# Reading an antibody interface on a FrmR-family regulator

The surface this antibody Fv covers lies on the helices of a bacterial DNA-binding transcriptional regulator of the FrmR family. One stretch is rich in arginine and lysine, while another offers glutamines and small alanines. Every structure and outcome here is computed, and none has been checked by experiment.

Target sequence: MSDPATDNQPATPPDQEAHRHTSHPEVVKRLRRAEGHLRKIASMIEDGRPCVDVAQQLAAVEAAVHNAKQVFIRDHIDHCLDGHLTGGPQGRAVLAEFKDITRYL

Starting Fv: VH: DVQLKQSGSSLVQPSQSLSVTCTVSGFSLSDYGVHWVRQSPGKGLEWLGVIWSNGDTDYNAAFISRLSITKDNSKSQVFFKMNSLQARDTAIYYCAREADDLDFNFVMAYWGQGTSVTVSS VL: DIQVTQTPSSLSASLGGKVTITCKTSQDTYNLFAWYQHKPGKGPRLLIHYATTLQPGIPSRFSGSGSGRDYSFSISNLEPEDIATYYCLQGYDLATFGGGTKLEIK

Here is the predicted structure of the unmutated complex.
């Protein structure tokens, strides 16, 4: 009953860039590593590990997420700068986006 | 008991590929990552890469172009393949499981017996 | 990439003595740091993880200290079985071993 020829292409991903940054797979890997680390921290708490040890691990995961964020944001900034070739409405939109994203650095 | 058993020693000709199988017991590959490390006379220990419980991999940048780590969870086997071997790749290759409840992904607590690989010139 | 510099590359010490090995990293590793012993013909042995925590079964004469970018490892009351090469490992962002320290007992 399936219709093998009706793949109309899935909905366009929310990111409309024609050429994805190669750094997005790296950011995802960093976040998945942080996710796994968080699960182990939860297990440390359940197992009654010393609070100082848990706090150090939470600090490490926080830094890992911060580093992933930095990679993501800096890549987007580079994309904005590479795309800023005109002074028209497109160039002004890129500059506004640049200002917006740098708030999270 | 956690155990990692590796396939036996290899003599490899230059430019050929190395394949090593690590068979695990006492844990599930769906729960733990498995790392690969080599020991060479000139450089000591070098971390090569990892396959995570979810199947994602990470590789040492110096090896990423010629290294592939895969696994079969149902067979409890991890497969290490490295292409284009040269004399400097002569080493003992280890698989290792990450530590238990120790909180981060890159500490290796349980080690295989090692696979001696000689690349003849 | 996180660089790890281990010093010294070799040591010679007397039985019953104490040695200290240091590792420096190019950035903070948040105590995600380990020390290994490696003897010829055997696989590496994890001695210390999380910078200071002794693995079960490891004698208390082994110790680790440090934080941030600076980590130290010591063996006190040296015994003949301590002859080995010792490696530090940063495990925060991928993994990087130090260059190793070959310990001999004179």
């Amino acid at each position: 009953m399936s219709d093998p020829a009706t793949d109309n292409q899935p909905a366009t991903p929310p990111d409309q860039e024609a050429h994805r940054h190669t750094s997005h797979p790296e950011v995802v890997k960093r976040l998945r590593r942080a996710e796994g680390h968080l699960r182990k921290i939860a297990s440390m708490i359940e197992d009654g590990r010393p609070c100082v040890d848990v706090a150090q691990q939470l600090a490490a995961v926080e830094a890992a997420v911060h580093n992933a964020k930095q990679v993501f944001i800096r890549d987007h900034i580079d994309h904005c700068l590479d795309g800023h070739l005109t002074g028209g409405p497109q160039g002004r939109a890129v500059l506004a986006e640049f200002k917006d994203i740098t708030r999270y650095l | 008991d956690v155990q990692l058993k590796q396939s036996g020693s290899s003599l490899v000709q230059p430019s050929q590929s190395l394949s090593v199988t690590c068979t695990v017991s006492g844990f599930s590959l769906s729960d733990y990552g498995v790392h690969w490390v080599r020991q060479s006379p000139g450089k000591g220990l070098e971390w090569l890469g990892v396959i995570w419980s979810n199947g994602d991999t990470d590789y040492n940048a110096a090896f990423i172009s010629r290294l592939s780590i895969t696994k079969d969870n149902s067979k409890s086997q991890v497969f290490f393949k490295m292409n284009s071997l040269q004399a400097r790749d002569t080493a003992i290759y280890y698989c290792a499981r990450e530590a238990d409840d120790l909180d981060f992904n890159f500490v290796m607590a349980y080690w295989g017996q090692g696979t001696s690989v000689t690349v003849s010139s | 990439d996180i660089q790890v510099t281990q010093t010294p590359s070799s040591l010679s010490a007397s039985l019953g003595g104490k040695v200290t090995i240091t590792c420096k990293t190019s950035q903070d590793t948040y105590n995600l740091f380990a020390w290994y012993q490696h003897k010829p013909g055997k696989g590496p042995r994890l001695l210390i993880h999380y910078a200071t925590t002794l693995q079960p079964g490891i004698p208390s004469r082994f110790s680790g200290s440090g934080s941030g970018r600076d980590y130290s490892f010591s063996i006190s009351n040296l015994e003949p079985e301590d002859i080995a090469t010792y490696y530090c490992l940063q495990g925060y962002d991928l993994a990087t071993f130090g260059g190793g320290t070959k310990l001999e007992i004179k």

H: marks heavy-chain residues, L: marks light-chain residues, and unprefixed residues belong to the target. Numbering is sequential along each chain. At the start, the heavy chain faces K29, R32, R33 and H37, while the light chain reaches R30, Q56, A60 and A63. Each design is built on and compared with the incumbent, the best so far, and only an improvement is carried forward.

## 1. A larger ring in CDR-H3

H:F106 only grazes R33. What does H:F106W do?

Prediction: The modelled interface improves, making this the incumbent. The broader ring packs against R33, plausibly suiting arginine's flat, charged end. The pose also shifts: L:Y30 gains contacts with Q56, Q57 and A59, while H:W52 leaves R33.

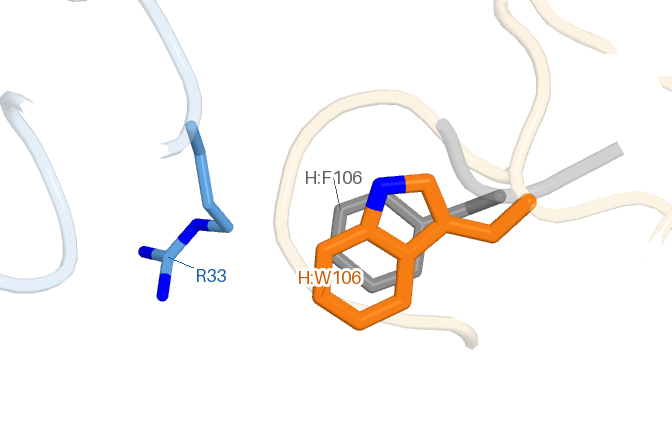
H:F106W beside R33, with the old side chain gray, the new one orange and target residues blue. Here and below, any dashes link polar atoms that lie close in one sampled model; some don't hold up in repeat predictions, and the text doesn't count them.

## 2. Across CDR-H2 and CDR-H3

H:D56 forms a salt bridge with R32, H:D101 brushes K40, H:L102 brushes D47, and H:F104 packs against H37, K40 and Q57. How does H:D56I/D101S/L102Q/F104L fare?

Prediction: It is expected to be a much weaker binder, with no reliable pose. Losing the salt bridge or the ring could be responsible.

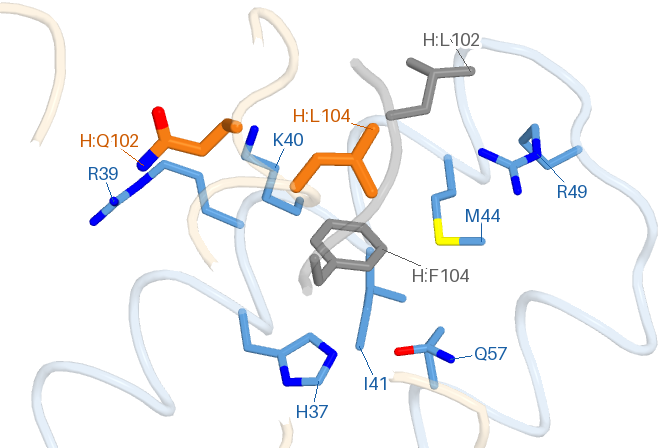
H:F104L/L102Q near H37, K40 and Q57.

## 3. Around H37 and K40

H:D101 and H:D103 skim K40, H:F104 rests on H37, K40 and Q57, and L:L32 skims H37 and Q57. What follows from H:D101E/D103G/F104Y with L:L32F?

Prediction: The modelled interface deteriorates sharply, and the Fv cannot be placed with confidence. Glycine may loosen the loop, or the larger side chains may crowd it.

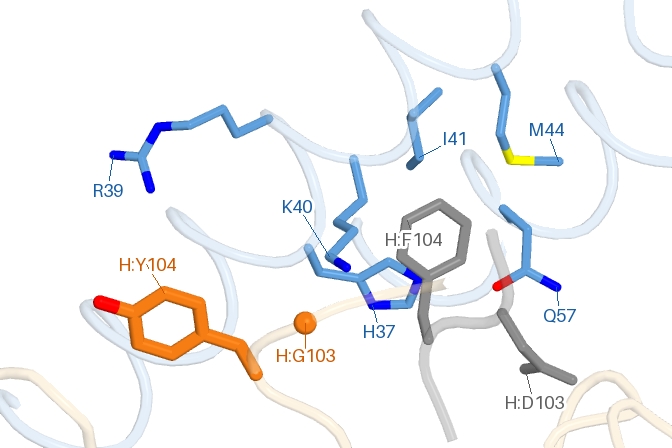
H:F104Y/D103G near H37, K40 and Q57.

## 4. A charge in CDR-L3

L:Y92 packs against A60 and hydrogen-bonds to the backbone of A60 and A64. What happens with L:Y92E?

Prediction: A far weaker binder is expected, and no dependable pose emerges. Alanines offer a carboxylate no charged partner, and glutamate probably cannot replace tyrosine's ring and hydrogen-bond donor.

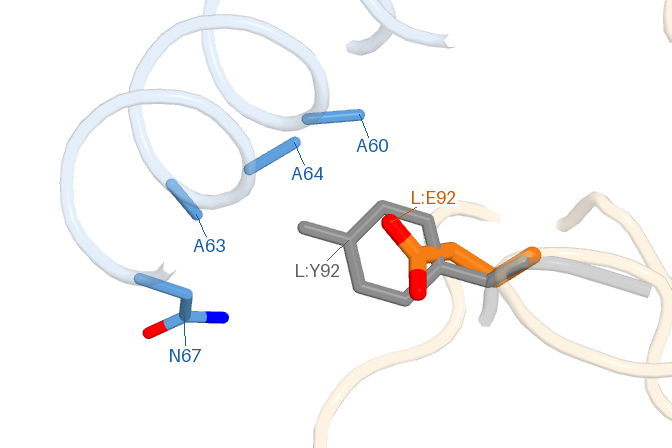
L:Y92E beside A60, A63, A64 and N67.

## 5. Prolines and a tryptophan

H:D56 pairs with R32, H:L102 grazes D47, and H:F104 lies on H37, K40 and Q57. L:Y50 packs against D53 and hydrogen-bonds to Q56 and Q57. Where does H:D56P/L102I/F104P with L:Y50W lead?

Prediction: The modelled interface deteriorates badly, leaving the pose uncertain. The prolines replace contacting side chains and may also distort their loops.

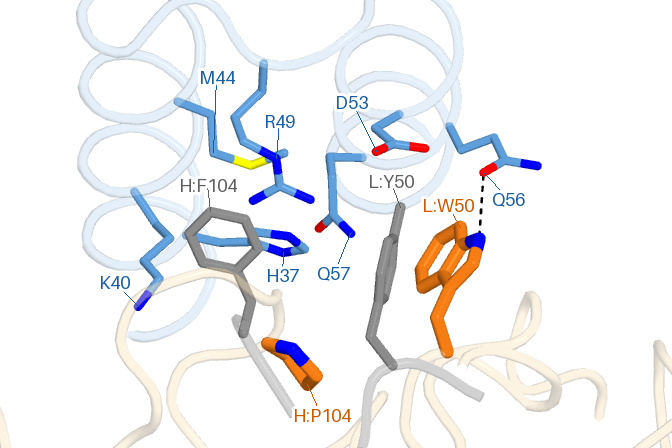
L:Y50W and H:F104P near H37, K40, D53, Q56 and Q57.

## 6. Valine in CDR-L2

L:Y50 touches D53, Q56 and Q57. What does L:Y50V do alone?

Prediction: This design is expected to be a much weaker binder. Valine makes no lasting contact, and L:Y30 stops packing against Q56. A short, nonpolar side chain apparently cannot reach these polar residues.

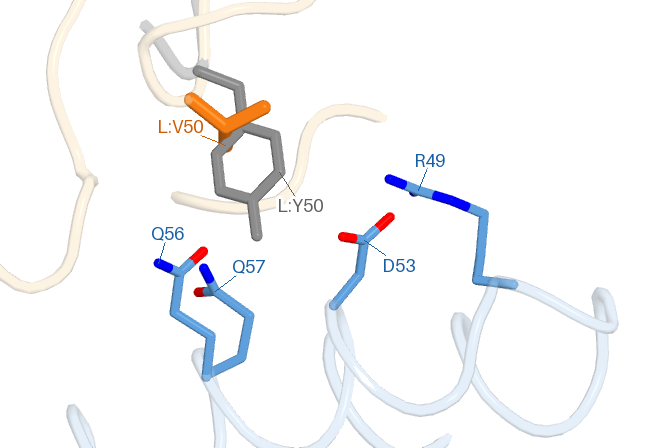
L:Y50V beside D53, Q56 and Q57.

## 7. Two hydroxyl-bearing residues

H:L102 grazes D47, and L:T52 has no steady target contact. Does H:L102Y with L:T52S change anything?

Prediction: The modelled interface is essentially unchanged, so the incumbent stays. Tyrosine only brushes R49 and serine remains out of contact, which may explain the indifference.

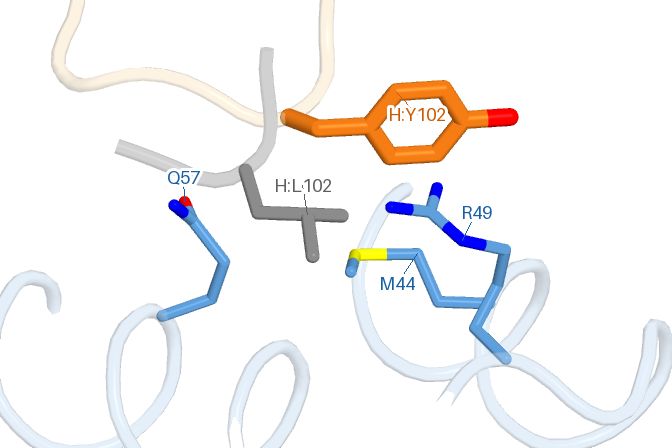
H:L102Y near M44, R49 and Q57.

## 8. Two smaller side chains

H:W106 packs against R33, while L:F33 makes no regular target contact. How does H:W106F with L:F33L compare?

Prediction: A weaker binder is expected. Phenylalanine still covers R33, but the pose shifts. H:W52 returns to R33, and L:Y30 loses its design 1 gains. That reversal points toward position 106, though L:F33L could contribute indirectly.

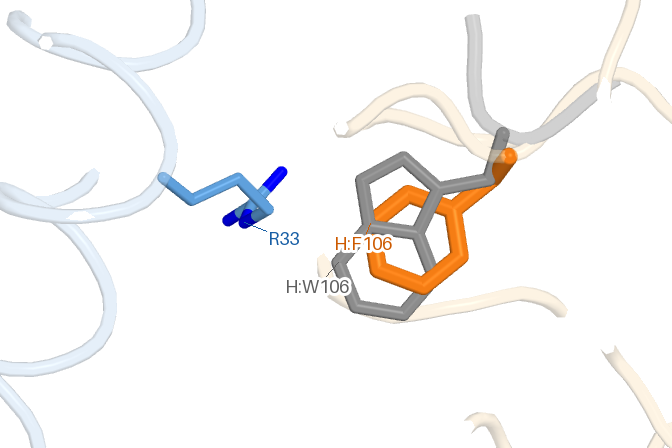
H:W106F beside R33.

## 9. Across both chains

The H:T57 backbone hydrogen-bonds to K29, H:D101 skims K40, L:L32 skims H37 and Q57, and L:Y50 engages D53, Q56 and Q57. What comes of H:T57S/D101W with L:L32F/Y50N?

Prediction: The modelled interface deteriorates greatly. L:F32 packs against H37, Q57 and A60, but L:N50 hardly reaches Q56, and L:Y30 loses Q56 and Q57. The resemblance to design 6 makes shortening L:Y50 a likely cause.

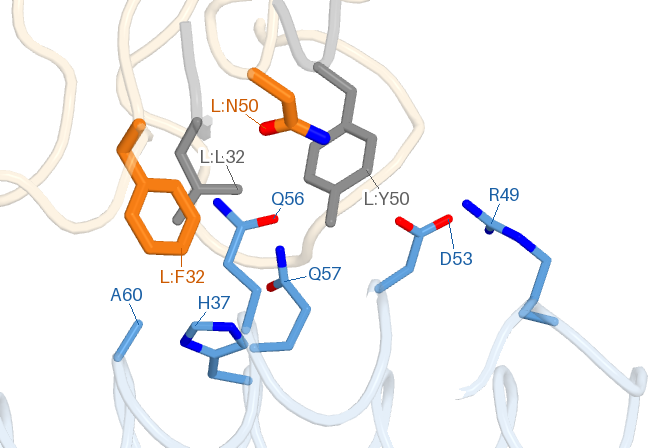
L:L32F/Y50N near H37, D53, Q56, Q57 and A60.

## 10. CDR-H1 and CDR-H2

H:S30 has no steady target contact, and H:N54 grazes R32. What is the effect of H:S30T/N54R?

Prediction: This is expected to be a stronger binder and becomes the incumbent. H:R54 forms a salt bridge with E35, despite lying near the like-charged R39. H:D58 and L:L94 gain packing on R33, while H:D56 loses its bridge to R32. Since H:T30 stays out of contact, arginine is the likelier contributor.

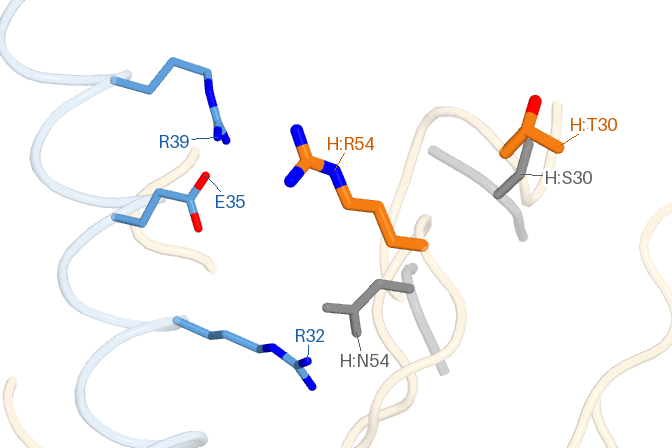
H:N54R/S30T with R32, E35 and R39.

## 11. Valine in CDR-L3

L:Y92 still covers A60 and bonds to the backbone of A60 and A64. How does L:Y92V fare?

Prediction: The modelled interface deteriorates. Valine barely reaches A60 and loses the hydrogen bonds, although H:N105 gains contact with K40. Alongside design 4, this suggests that tyrosine's reach and hydrogen bonding matter here.

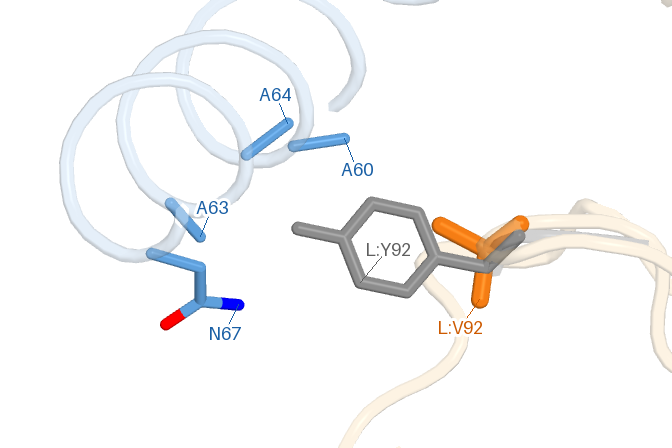
L:Y92V beside A60, A63, A64 and N67.

## 12. Polar exchanges

H:D56 brushes R32, the H:T57 backbone bonds to K29, and H:D101 brushes K40. L:Y30 covers Q56, A59 and A60, and its backbone bonds to Q57. What does H:D56S/T57S/D101E with L:Y30Q bring?

Prediction: A much weaker binder is expected, without a trustworthy pose. Losing the broadly packed L:Y30 ring is a plausible cause, though it is not tested alone.

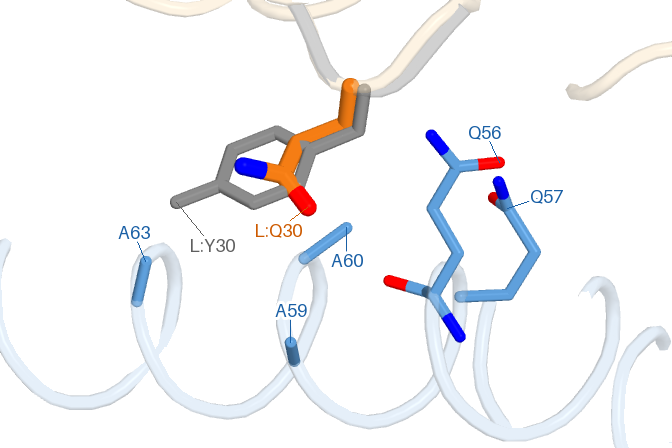
L:Y30Q near Q56, Q57, A59, A60 and A63.

## 13. Three rings and an acid

H:L102 skims K40, L:N31 packs against Q56, L:Y50 now only skims R49 and Q57, and L:L94 rests on R33. What happens with H:L102F and L:N31W/Y50F/L94E?

Prediction: The modelled interface deteriorates. In a shifted pose, H:F102 covers R33, G36 and H37, and both new light-chain rings meet Q56. However, L:E94 finds no partner, and H:D58 trades R33 for K29. The added packing may not repay those losses at R33.

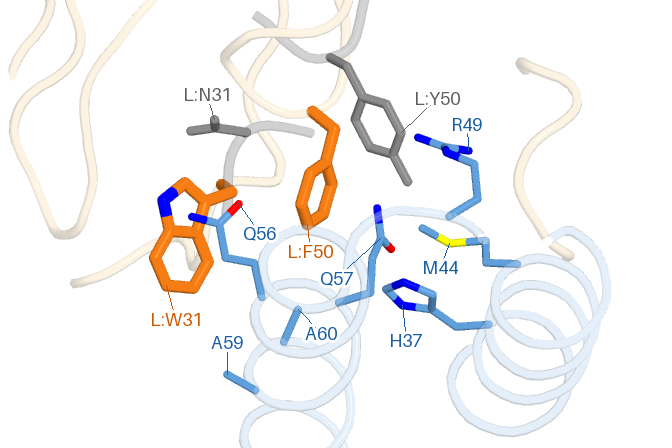
L:Y50F/N31W near Q56, Q57 and A60.

## 14. CDR-L1 and CDR-H2

H:R54 pairs with E35 near R39. L:Y30 spans Q56, Q57, A59 and A60, L:N31 touches Q56, and L:L32 touches Q57. How does H:R54L with L:Y30S/N31H/L32Q compare?

Prediction: It is expected to be a far weaker binder, and its placement is unresolved. A salt bridge and a well-packed ring disappear together, so either could matter.

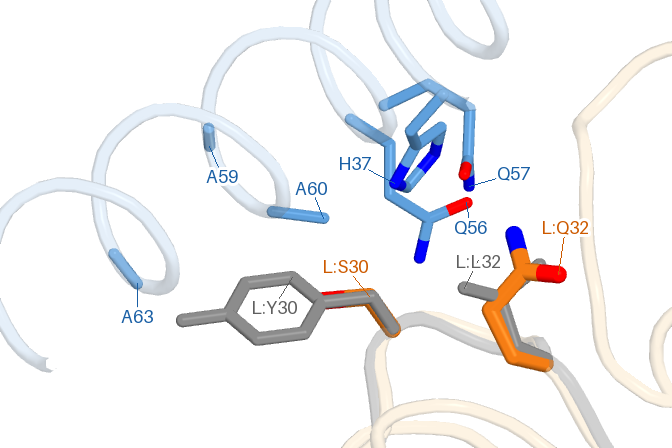
L:Y30S/L32Q near H37, Q56, Q57 and A60.

## 15. Along CDR-H3

H:E98 and H:N105 make no steady target contact, H:L102 grazes K40, and H:W106 packs against R33. What does H:E98S/L102Y/N105Y/W106F do?

Prediction: The modelled interface improves, giving a new incumbent. The pose shifts, with H:Y102 packing against R39 and K40 and hydrogen-bonding to S43. H:F106 keeps R33, H:W52 rejoins it, and H:D56 again pairs with R32, though some light-chain packing is lost. H:S98 and H:Y105 stay out of contact.

H:L102Y brought no gain in design 7, and H:W106F accompanied a loss in design 8. Their value therefore seems to depend on the surrounding residues and pose.

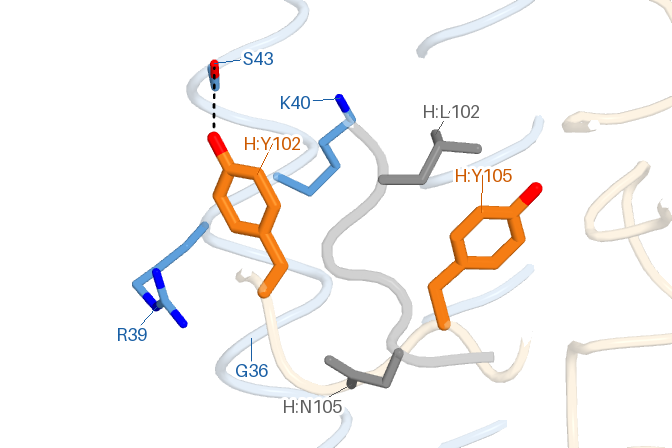
H:L102Y/N105Y with G36, R39, K40 and S43.

## 16. Bases and rings

The H:T57 backbone bonds to K29, H:Y102 engages R39, K40 and S43, H:D103 brushes R33, and L:L32 brushes H37 and Q57. What follows from H:T57K/Y102R/D103Y with L:L32F?

Prediction: A much weaker binder is expected. H:Y103 packs against R33 and G36, and L:F32 against H37, but H:R102 keeps only K40 and H:W52 leaves R33. Adding positive charge while removing an acid probably suits this basic helix poorly.

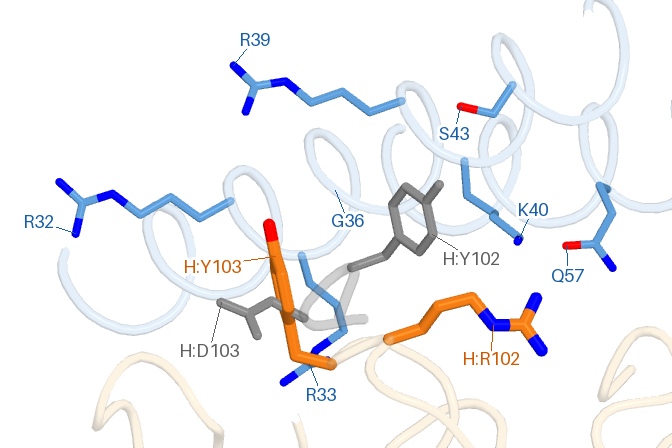
H:Y102R/D103Y near R33, G36, R39, K40 and S43.

## 17. Shorter residues in CDR-H3

H:T57 meets K29, H:Y102 meets R39, K40 and S43, H:F104 covers R33, G36, H37 and K40, and L:L32 skims H37 and Q57. How does H:T57I/Y102N/F104D with L:L32T fare?

Prediction: The modelled interface deteriorates severely. H:D104 forms a salt bridge with R33 and a hydrogen bond to H37, and H:N102 moves onto H37. Neither reaches K40, and L:Y92 loses its bond to A64. The new polar contacts seemingly cannot replace the rings' coverage.

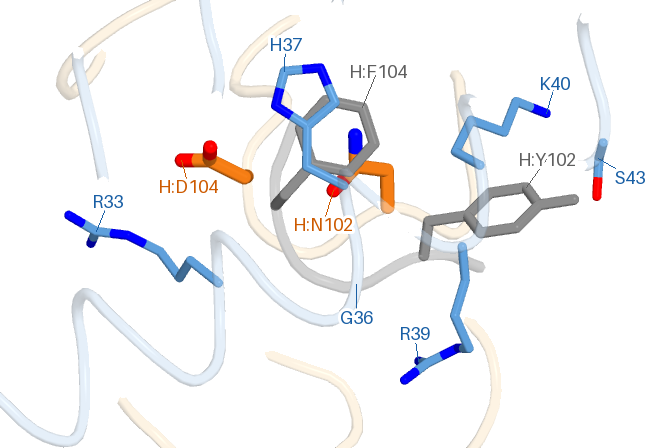
H:F104D/Y102N near R33, H37, K40 and S43.

## What the predictions favor

Design 15 is the best overall and is expected to be a much stronger binder than the start, with a confidently modelled interface. Its net substitutions are H:S30T/N54R/E98S/L102Y/N105Y.

Final Fv: VH: DVQLKQSGSSLVQPSQSLSVTCTVSGFSLTDYGVHWVRQSPGKGLEWLGVIWSRGDTDYNAAFISRLSITKDNSKSQVFFKMNSLQARDTAIYYCARSADDYDFYFVMAYWGQGTSVTVSS VL: DIQVTQTPSSLSASLGGKVTITCKTSQDTYNLFAWYQHKPGKGPRLLIHYATTLQPGIPSRFSGSGSGRDYSFSISNLEPEDIATYYCLQGYDLATFGGGTKLEIK

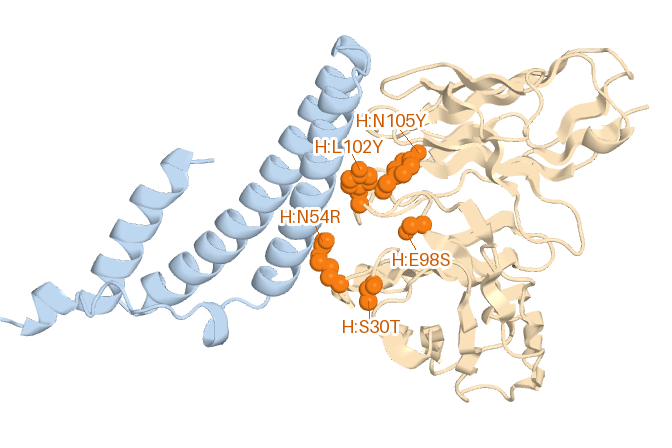
The final complex, with the target pale blue, the binder pale orange and side chains that differ from the start as orange spheres.

On the basic helix, the predictions favor aromatic rings flanked by acids. H:W52, H:F104 and H:F106 gather around R33, which also pairs with H:D58 and L:D93, while H:D56 pairs with R32. H:F104 and H:Y102 extend the coverage to H37, K40 and S43, although neither is tested alone. Position 106 can hold phenylalanine or tryptophan, depending on context. H:T57 contributes through its backbone, and that bond to K29 survives with serine, lysine or isoleucine. H:R54 ends up against R32 without its E35 bridge, so its final role is unclear.

On the glutamine and alanine stretch, the predictions favor tyrosines that can both pack and hydrogen-bond. Single substitutions support L:Y92 and, in an earlier pose, L:Y50. Evidence for L:Y30 comes from combined changes, and beside it L:N31 bonds to Q56.

The predictions argue against shrinking these rings to small or polar side chains, placing an acid against the alanines, or crowding more positive charge toward K29 and K40. A new contact seems worthwhile only when the rest of the interface holds up around it.